A binder at this site has to satisfy a largely polar surface, where arginines, glutamates and exposed loop backbone lie alongside a small valine patch on the strands. The target is a DUF4440 domain-containing protein from Cronobacter, and the binder is a 91-residue helical minibinder. All structures and outcomes here are computed predictions, and no binding has been measured.

Target sequence: MLLERLITLEQSLHGDQRRDRAWLEYLLHPQFCEVTRSGVLVSRDETIDALTQETGTACIVSDSFTLLSVNAGSAILRYRTCTPEGQRPAWRASHWVRVDETRWQLIFHQGTPAV

Starting binder sequence: GQPYTKEALKNYEKKAEKHAKAFKKVAKANPGKLKKAKKLLKDALKDYSAFLDFKETNVHQKKYAKPLNKAKEKFQKVVKKIKELIKKLEQ

Folding the sequences together gives this model.
């Protein structure tokens, strides 16, 4: 239930929907920030600008999802990504918070290169 | 870091162009075409992976966002062509 719902929201950021500004503004918490797999701290506005300016095909395959949090309004989704060719593997952690009865927003994301 | 970023971007653009030229040579080859295409794919993916890390670090600088995305497209195009050739040759 919750796991499948959060996977769906997370994977909307792995395909072409991640270029839709209205969707990003709906999904990203006002305090959102992230640390990329390359170690760059990125603000909400920087993430939205970079994703909406993206061209070409999205390069993310995601799997190995696990839900790590048991708080009613707070969950950490942990998973793995790589390119379609298996390059640039990374472990990912996304902190999702519930902002009303049915709406979840992403407040923090971090990637770490996988060995 | 602005001078290094511009220089590195030009070097990645040159690498993408080099792979596209190498693809044209492999597409014309008769003996060993599949083996040459697989080696080209391996080489192109190495440079593409390094480029994607470079892009991830620099894409938030407004000056470089559009050129970085355009270079990504060049890499994706040549990788796709090499993969399509390999698929046909393995049929």
């Amino acid at each position: 239930m919750l796991l499948e719902r959060l996977i769906t929201l997370e994977q909307s950021l792995h395909g072409d929907q991640r270029r839709d500004r209205a969707w990003l503004e709906y999904l990203l918490h006002p305090q959102f920030c992230e640390v990329t797999r390359s170690g760059v701290l990125v603000s909400r506005d920087e993430t939205i600008d970079a994703l909406t300016q993206e061209t070409g095909t999205a390069c993310i395959v995601s799997d190995s999802f696990t839900l790590l949090s048991v708080n009613a309004g707070s969950a950490i989704l942990r998973y793995r990504t790589c390119t379609p060719e298996g390059q640039r593997p990374a472990w990912r952690a996304s902190h999702w918070v519930r902002v009303d009865e049915t709406r979840w927003q992403l407040i923090f994301h971090q990637g770490t290169p996988a060995v | 870091g602005q001078p290094y970023t511009k220089e590195a971007l030009k070097n990645y653009e040159k690498k993408a162009e080099k792979h596209a030229k190498a693809f044209k040579k492999v597409a014309k080859a008769n003996p060993g075409k599949l083996k040459k295409a697989k080696k080209l794919l391996k080489d192109a993916l190495k440079d593409y992976s390094a480029f994607l890390d470079f892009k991830e670090t620099n894409v938030h600088q407004k000056k470089y966002a559009k050129p970085l995305n355009k270079a990504k497209e060049k890499f994706q195009k040549v990788v796709k062509k090499i993969k399509e050739l390999i698929k046909k040759l393995e049929q």

In the starting model, the binder's second helix sets Asp53 and Glu56 against the target's arginines, Arg37 and Arg88. The binder's His60, in the following loop, rests on target Val42 and Glu46, while its third helix follows the target from Gln53 to Thr57 and reaches target Glu85. Every mutation is in the binder, and each mutant is compared with the baseline, the best design so far.

Tyr48Ser, in the second helix, ranks lower than the starting design. The tyrosine has no stable contact with the target, yet with serine the binder can no longer be placed confidently. The cause may be indirect, since a small polar side chain can leave a helix less well supported.

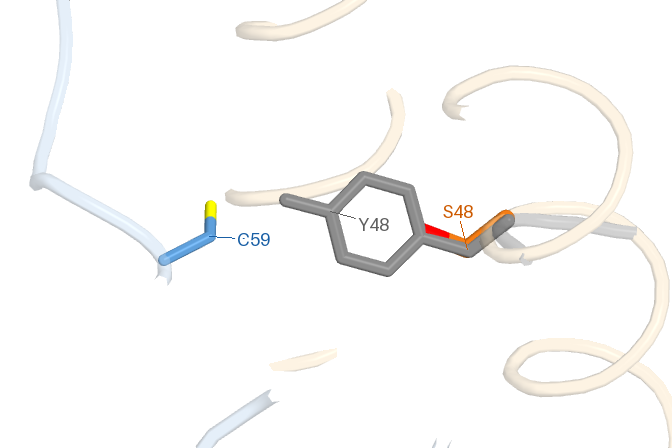
Tyr48Ser overlaid on the earlier pose near target Cys59, with the old side chain gray, the new one orange and the target blue. In every panel, a dashed line is a polar contact in that particular model; the text counts only contacts that most of the models share.

Ser49Lys comes out behind in the prediction. The binder's serine lies against target Gln87 and Arg88, and the lysine mutant has no reliable docked position. A long, positively charged side chain is plausibly a poor neighbor for that arginine.

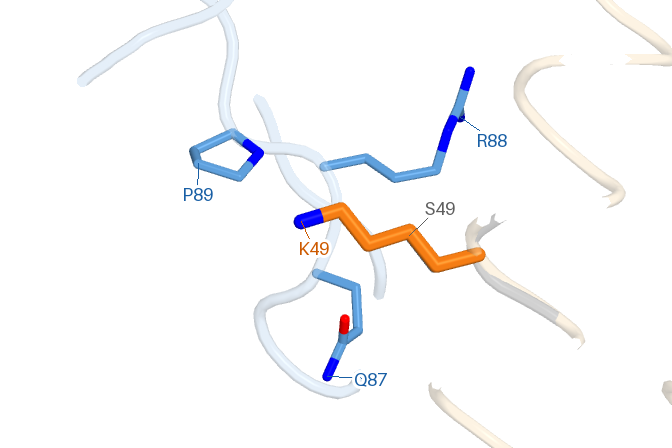
Ser49Lys overlaid on the earlier pose, with target Gln87, Arg88 and Pro89.

With Glu56Tyr + Asn69Lys, predicted affinity falls. The binder's Glu56 forms a salt bridge with target Arg88 and hydrogen bonds to the side chain and backbone of target Ser38, while its Asn69 bonds to the backbone of target Gln53. The mutant's placement is uncertain. Tyrosine cannot reproduce the charge pairing, but either mutation could be responsible.

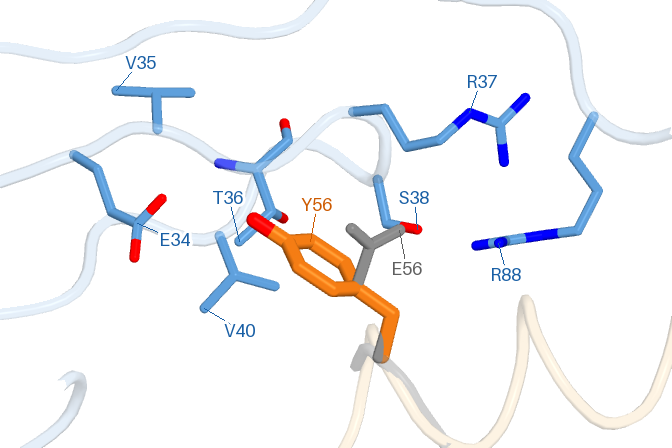
Glu56Tyr overlaid on the earlier pose, with target residues including Thr36, Arg37, Ser38 and Arg88.

Leu45Met + Leu52Lys + Glu56Asp + Gln76Val is expected to be a weaker binder, and it yields no dependable complex. In the baseline, binder Leu45 touches target Glu85, binder Leu52 and Glu56 meet target Arg88, and binder Gln76 bonds to the backbone of target Thr57. The mutations put a positive charge by the arginine, shorten the acid and remove a hydrogen-bonding amide. Any of these could contribute.

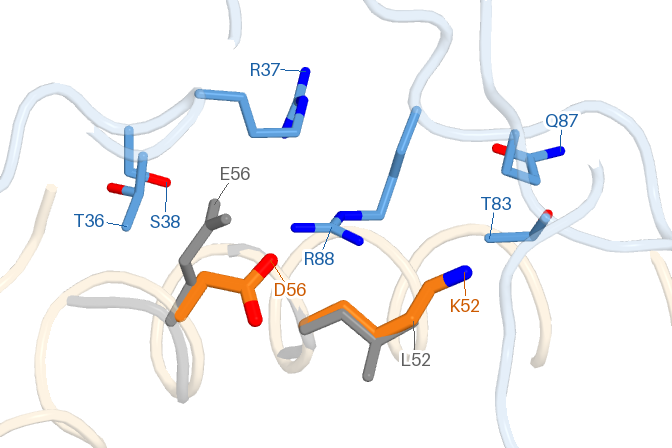
Glu56Asp and Leu52Lys overlaid on the earlier pose, with target residues including Arg37, Ser38 and Arg88.

Tyr48Ile comes out ahead in the prediction and becomes the baseline. Like tyrosine, isoleucine makes no lasting contact with the target, although binder Gln76 now settles against target Thr57. Given the serine result, a sizeable aliphatic side chain here may help support the binder's own helices.

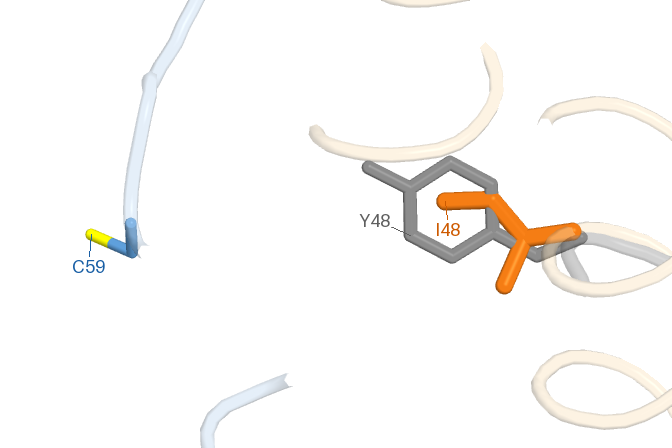
Tyr48Ile, with target Cys59.

Ala65Lys + Lys83Arg, both in the third helix, ranks far lower. The binder's Ala65 only grazes target Gln53, and its Lys83 forms a salt bridge with target Glu85. The mutant cannot be docked with confidence. Arginine preserves the charge, so its different shape or the added bulk at position 65 may be at fault.

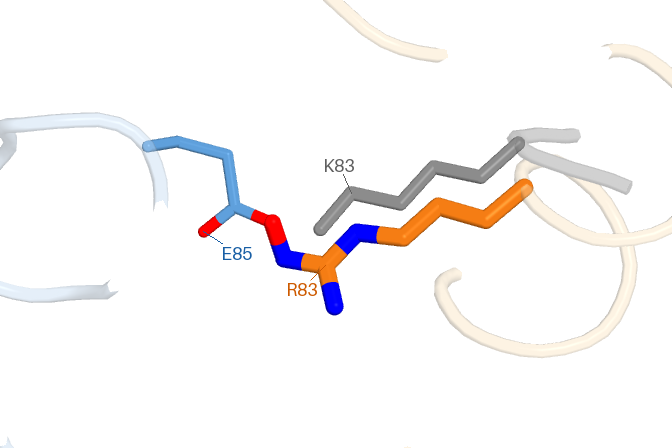
Lys83Arg, with target Glu85.

For Ser49Asn, the predicted effect is negative, so the serine stays. Asparagine keeps the contact with target Arg88 and adds packing and a hydrogen bond with target Gln87. Elsewhere, however, binder Glu56 loses its bond to the backbone of target Ser38, and binder Gln76 its packing against target Thr57. The new hydrogen bond is not enough by itself.

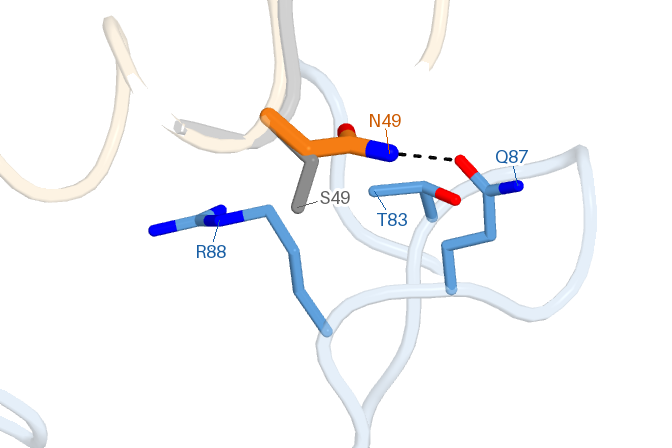
Ser49Asn, with target Thr83, Gln87 and Arg88.

Ser49Asn + Lys66Pro ranks higher, and both mutations enter the baseline. The gains and losses seen with asparagine alone recur, but binder Glu56 adds a salt bridge with target Arg37, and binder His60 reaches target Ala50. The proline is the only difference from the previous mutant. Neither it nor the lysine holds a stable target contact, so it may act by adjusting the early part of the third helix.

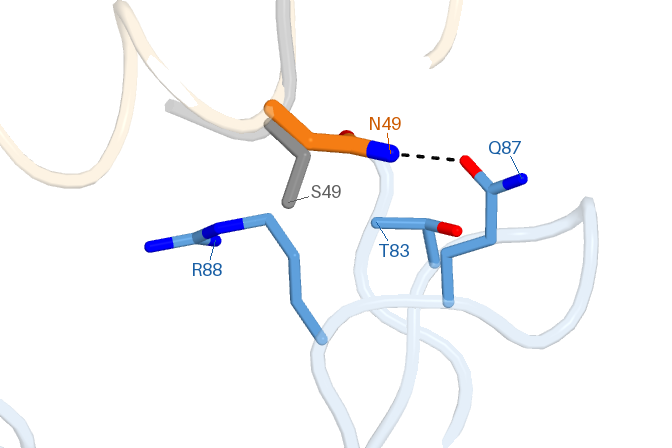
Ser49Asn in the double mutant, with target Thr83, Gln87 and Arg88.

Ile48Lys + Lys87Glu leaves predicted affinity about level and is not kept. Neither binder position engages the target steadily, before or after. The binder's Asn69 and Lys72 lose polar contacts with the target loop from Glu54 to Thr57, which suggests that these particular contacts count for little.

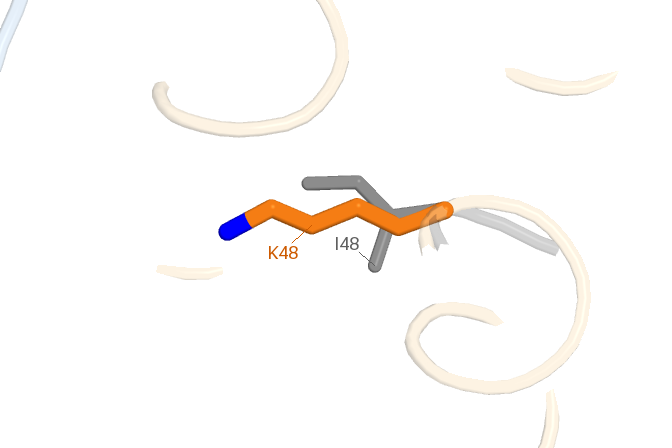
Ile48Lys, with no target residue close enough to be drawn.

With Pro31Gly + Ile48Lys + Lys72Ala + Lys81Gln, predicted affinity rises sharply, and all four are carried forward. Of these binder residues, only Lys72 has steady target contacts: a salt bridge with target Glu54 and bonds to the backbone of target Thr55 and Thr57, all lost with alanine. Binder Glu56 regains its bond to the backbone of target Ser38, while binder Asn49 loses its packing against target Gln87. The contacts do not explain so large a gain, and no single mutation can be credited.

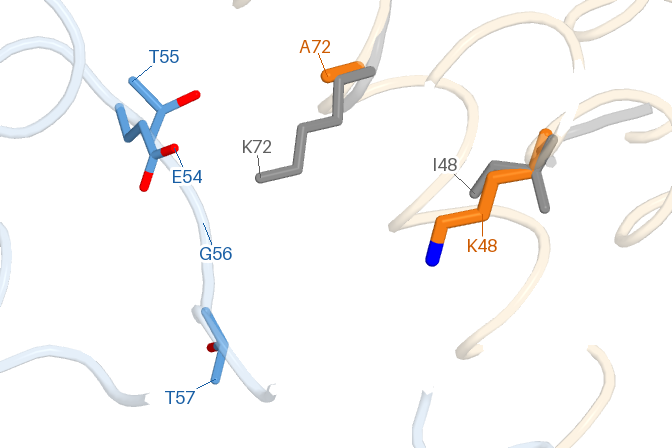
Lys72Ala and Ile48Lys, with target Glu54, Thr55, Gly56 and Thr57.

Lys55Tyr + Pro66Lys + Ala72Lys + Gln81Lys ranks about the same, leaving the baseline in place. Binder position 55 just brushes target Glu54 with either side chain. The restored Lys72 sits near the like charge of target Arg18, and binder Glu56 loses some contact with target Thr36 and Ser38. Three accepted mutations are reversed without clear cost, so none looks indispensable in this combination.

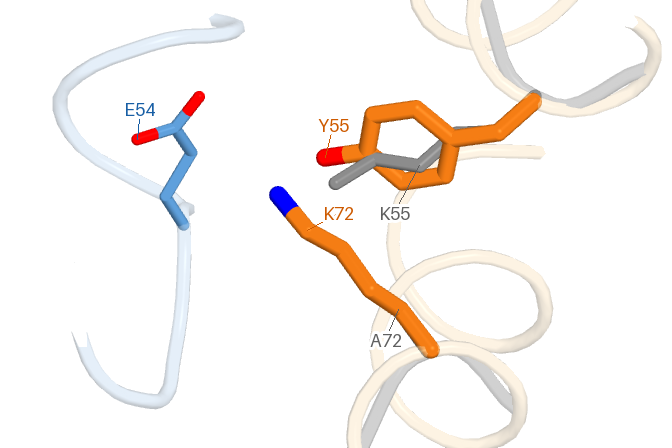
Lys55Tyr and Ala72Lys, with target Glu54.

Ala65Pro comes out far behind in the prediction. Both residues merely skim target Gln53, but binder His60 shifts, leaving target Ala50 to touch target Val40 and hydrogen bond with target Glu46 and the backbone of target Leu41. Proline here may distort the third helix and the loop before it, although the neighboring position accepts one.

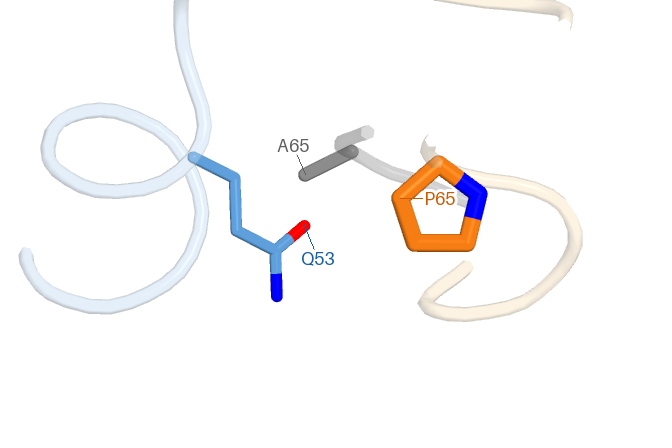
Ala65Pro near target Gln53, with the old binder overlaid on the new pose.

For Leu45Ile + Asn49Ile, the predicted effect is strongly negative. Binder position 45 keeps target Glu85 but loses target Gln87, and position 49 trades its hydrogen bond to that glutamine for packing. Binder Glu56 also loses its bond to the backbone of target Ser38. The missing amide or the fit of the beta-branched side chains could be responsible.

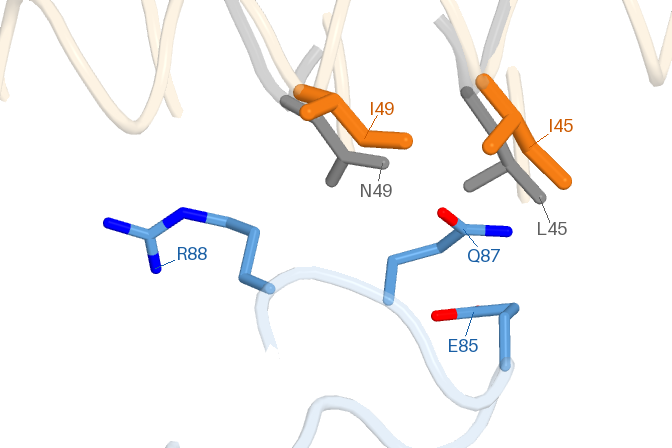
Asn49Ile and Leu45Ile, with target Glu85, Gln87 and Arg88.

Glu56Tyr + His60Val is expected to be a much weaker binder, with no trustworthy placement on the target. It removes the carboxylate that joins target Arg37, Ser38 and Arg88, along with the ring that lies across target Val42, Glu46 and Ala50. Both losses may matter.

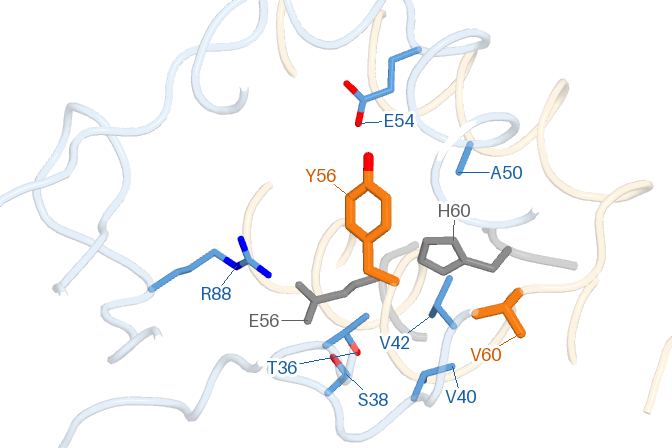
Glu56Tyr and His60Val overlaid on the earlier pose, with target residues including Ser38, Val42, Ala50 and Arg88.

Glu56Tyr + Asn69Tyr ranks far lower, and its placement is again uncertain. Bulky aromatics replace the acid that pairs with the target arginines and the amide that bonds to the backbone of target Gln53. Every mutant that replaces binder Glu56 falls behind, which points to the glutamate, although it is never changed alone.

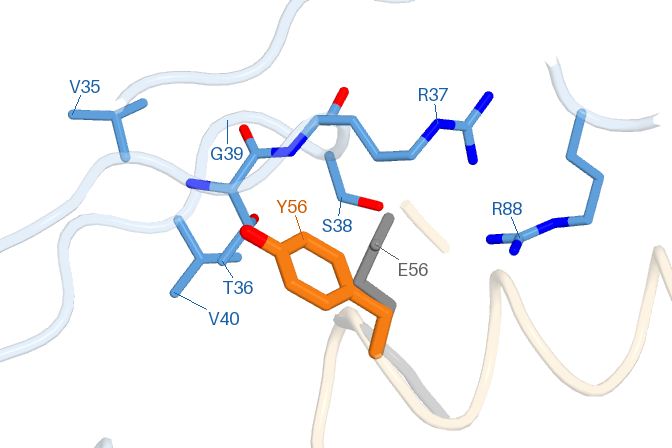
Glu56Tyr overlaid on the earlier pose, with target residues including Arg37, Ser38, Val40 and Arg88.

With His60Val, predicted affinity falls steeply. Valine still touches target Val42 but no longer reaches target Glu46 or Ala50. Binder Glu56 also loses its salt bridge with target Arg37 and its bond to the backbone of target Ser38. This single mutation suggests that the histidine both covers its own patch and helps position the glutamate.

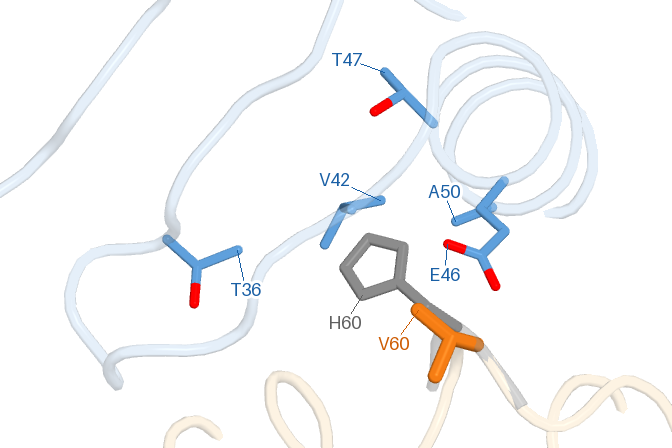
His60Val, with target Thr36, Val42, Glu46, Thr47 and Ala50.

The best design overall is the starting binder with Pro31Gly + Tyr48Lys + Ser49Asn + Lys66Pro + Lys72Ala + Lys81Gln. It ranks far higher than the start, and its interface is predicted with confidence.

Final binder sequence: GQPYTKEALKNYEKKAEKHAKAFKKVAKANGGKLKKAKKLLKDALKDKNAFLDFKETNVHQKKYAPPLNKAAEKFQKVVKQIKELIKKLEQ

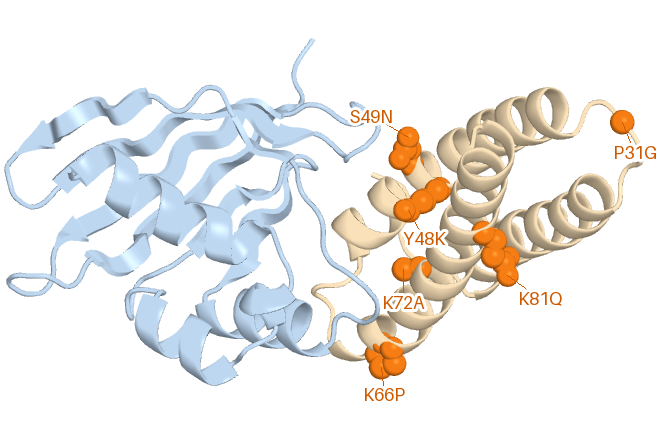
The final complex, with the target pale blue, the binder pale orange and the side chains that differ from the start as orange spheres.

The predictions favor a binder that meets target Arg37 and Arg88 with acids, Asp53 and Glu56, and covers target Val42, Glu46 and Ala50 with His60. The histidine has direct support from a single mutation, whereas the case for Glu56 rests on combined mutants and that for Asp53 on contacts alone. Around target Glu85, Gln87 and Arg88, the favored binder keeps Leu45 and Leu52 for packing and a small, neutral polar residue at 49, where asparagine comes out ahead when introduced with Pro66. Its third helix offers polar Asn69, Glu73 and Gln76 to the target stretch from Gln53 to Thr57, and Lys83 to target Glu85.

The predictions disfavor serine at binder position 48, lysine at 49, valine at 60 and proline at 65, as well as combinations that replace Glu56. They also reward attention to positions that do not steadily engage the target, since every improvement includes a mutation at one.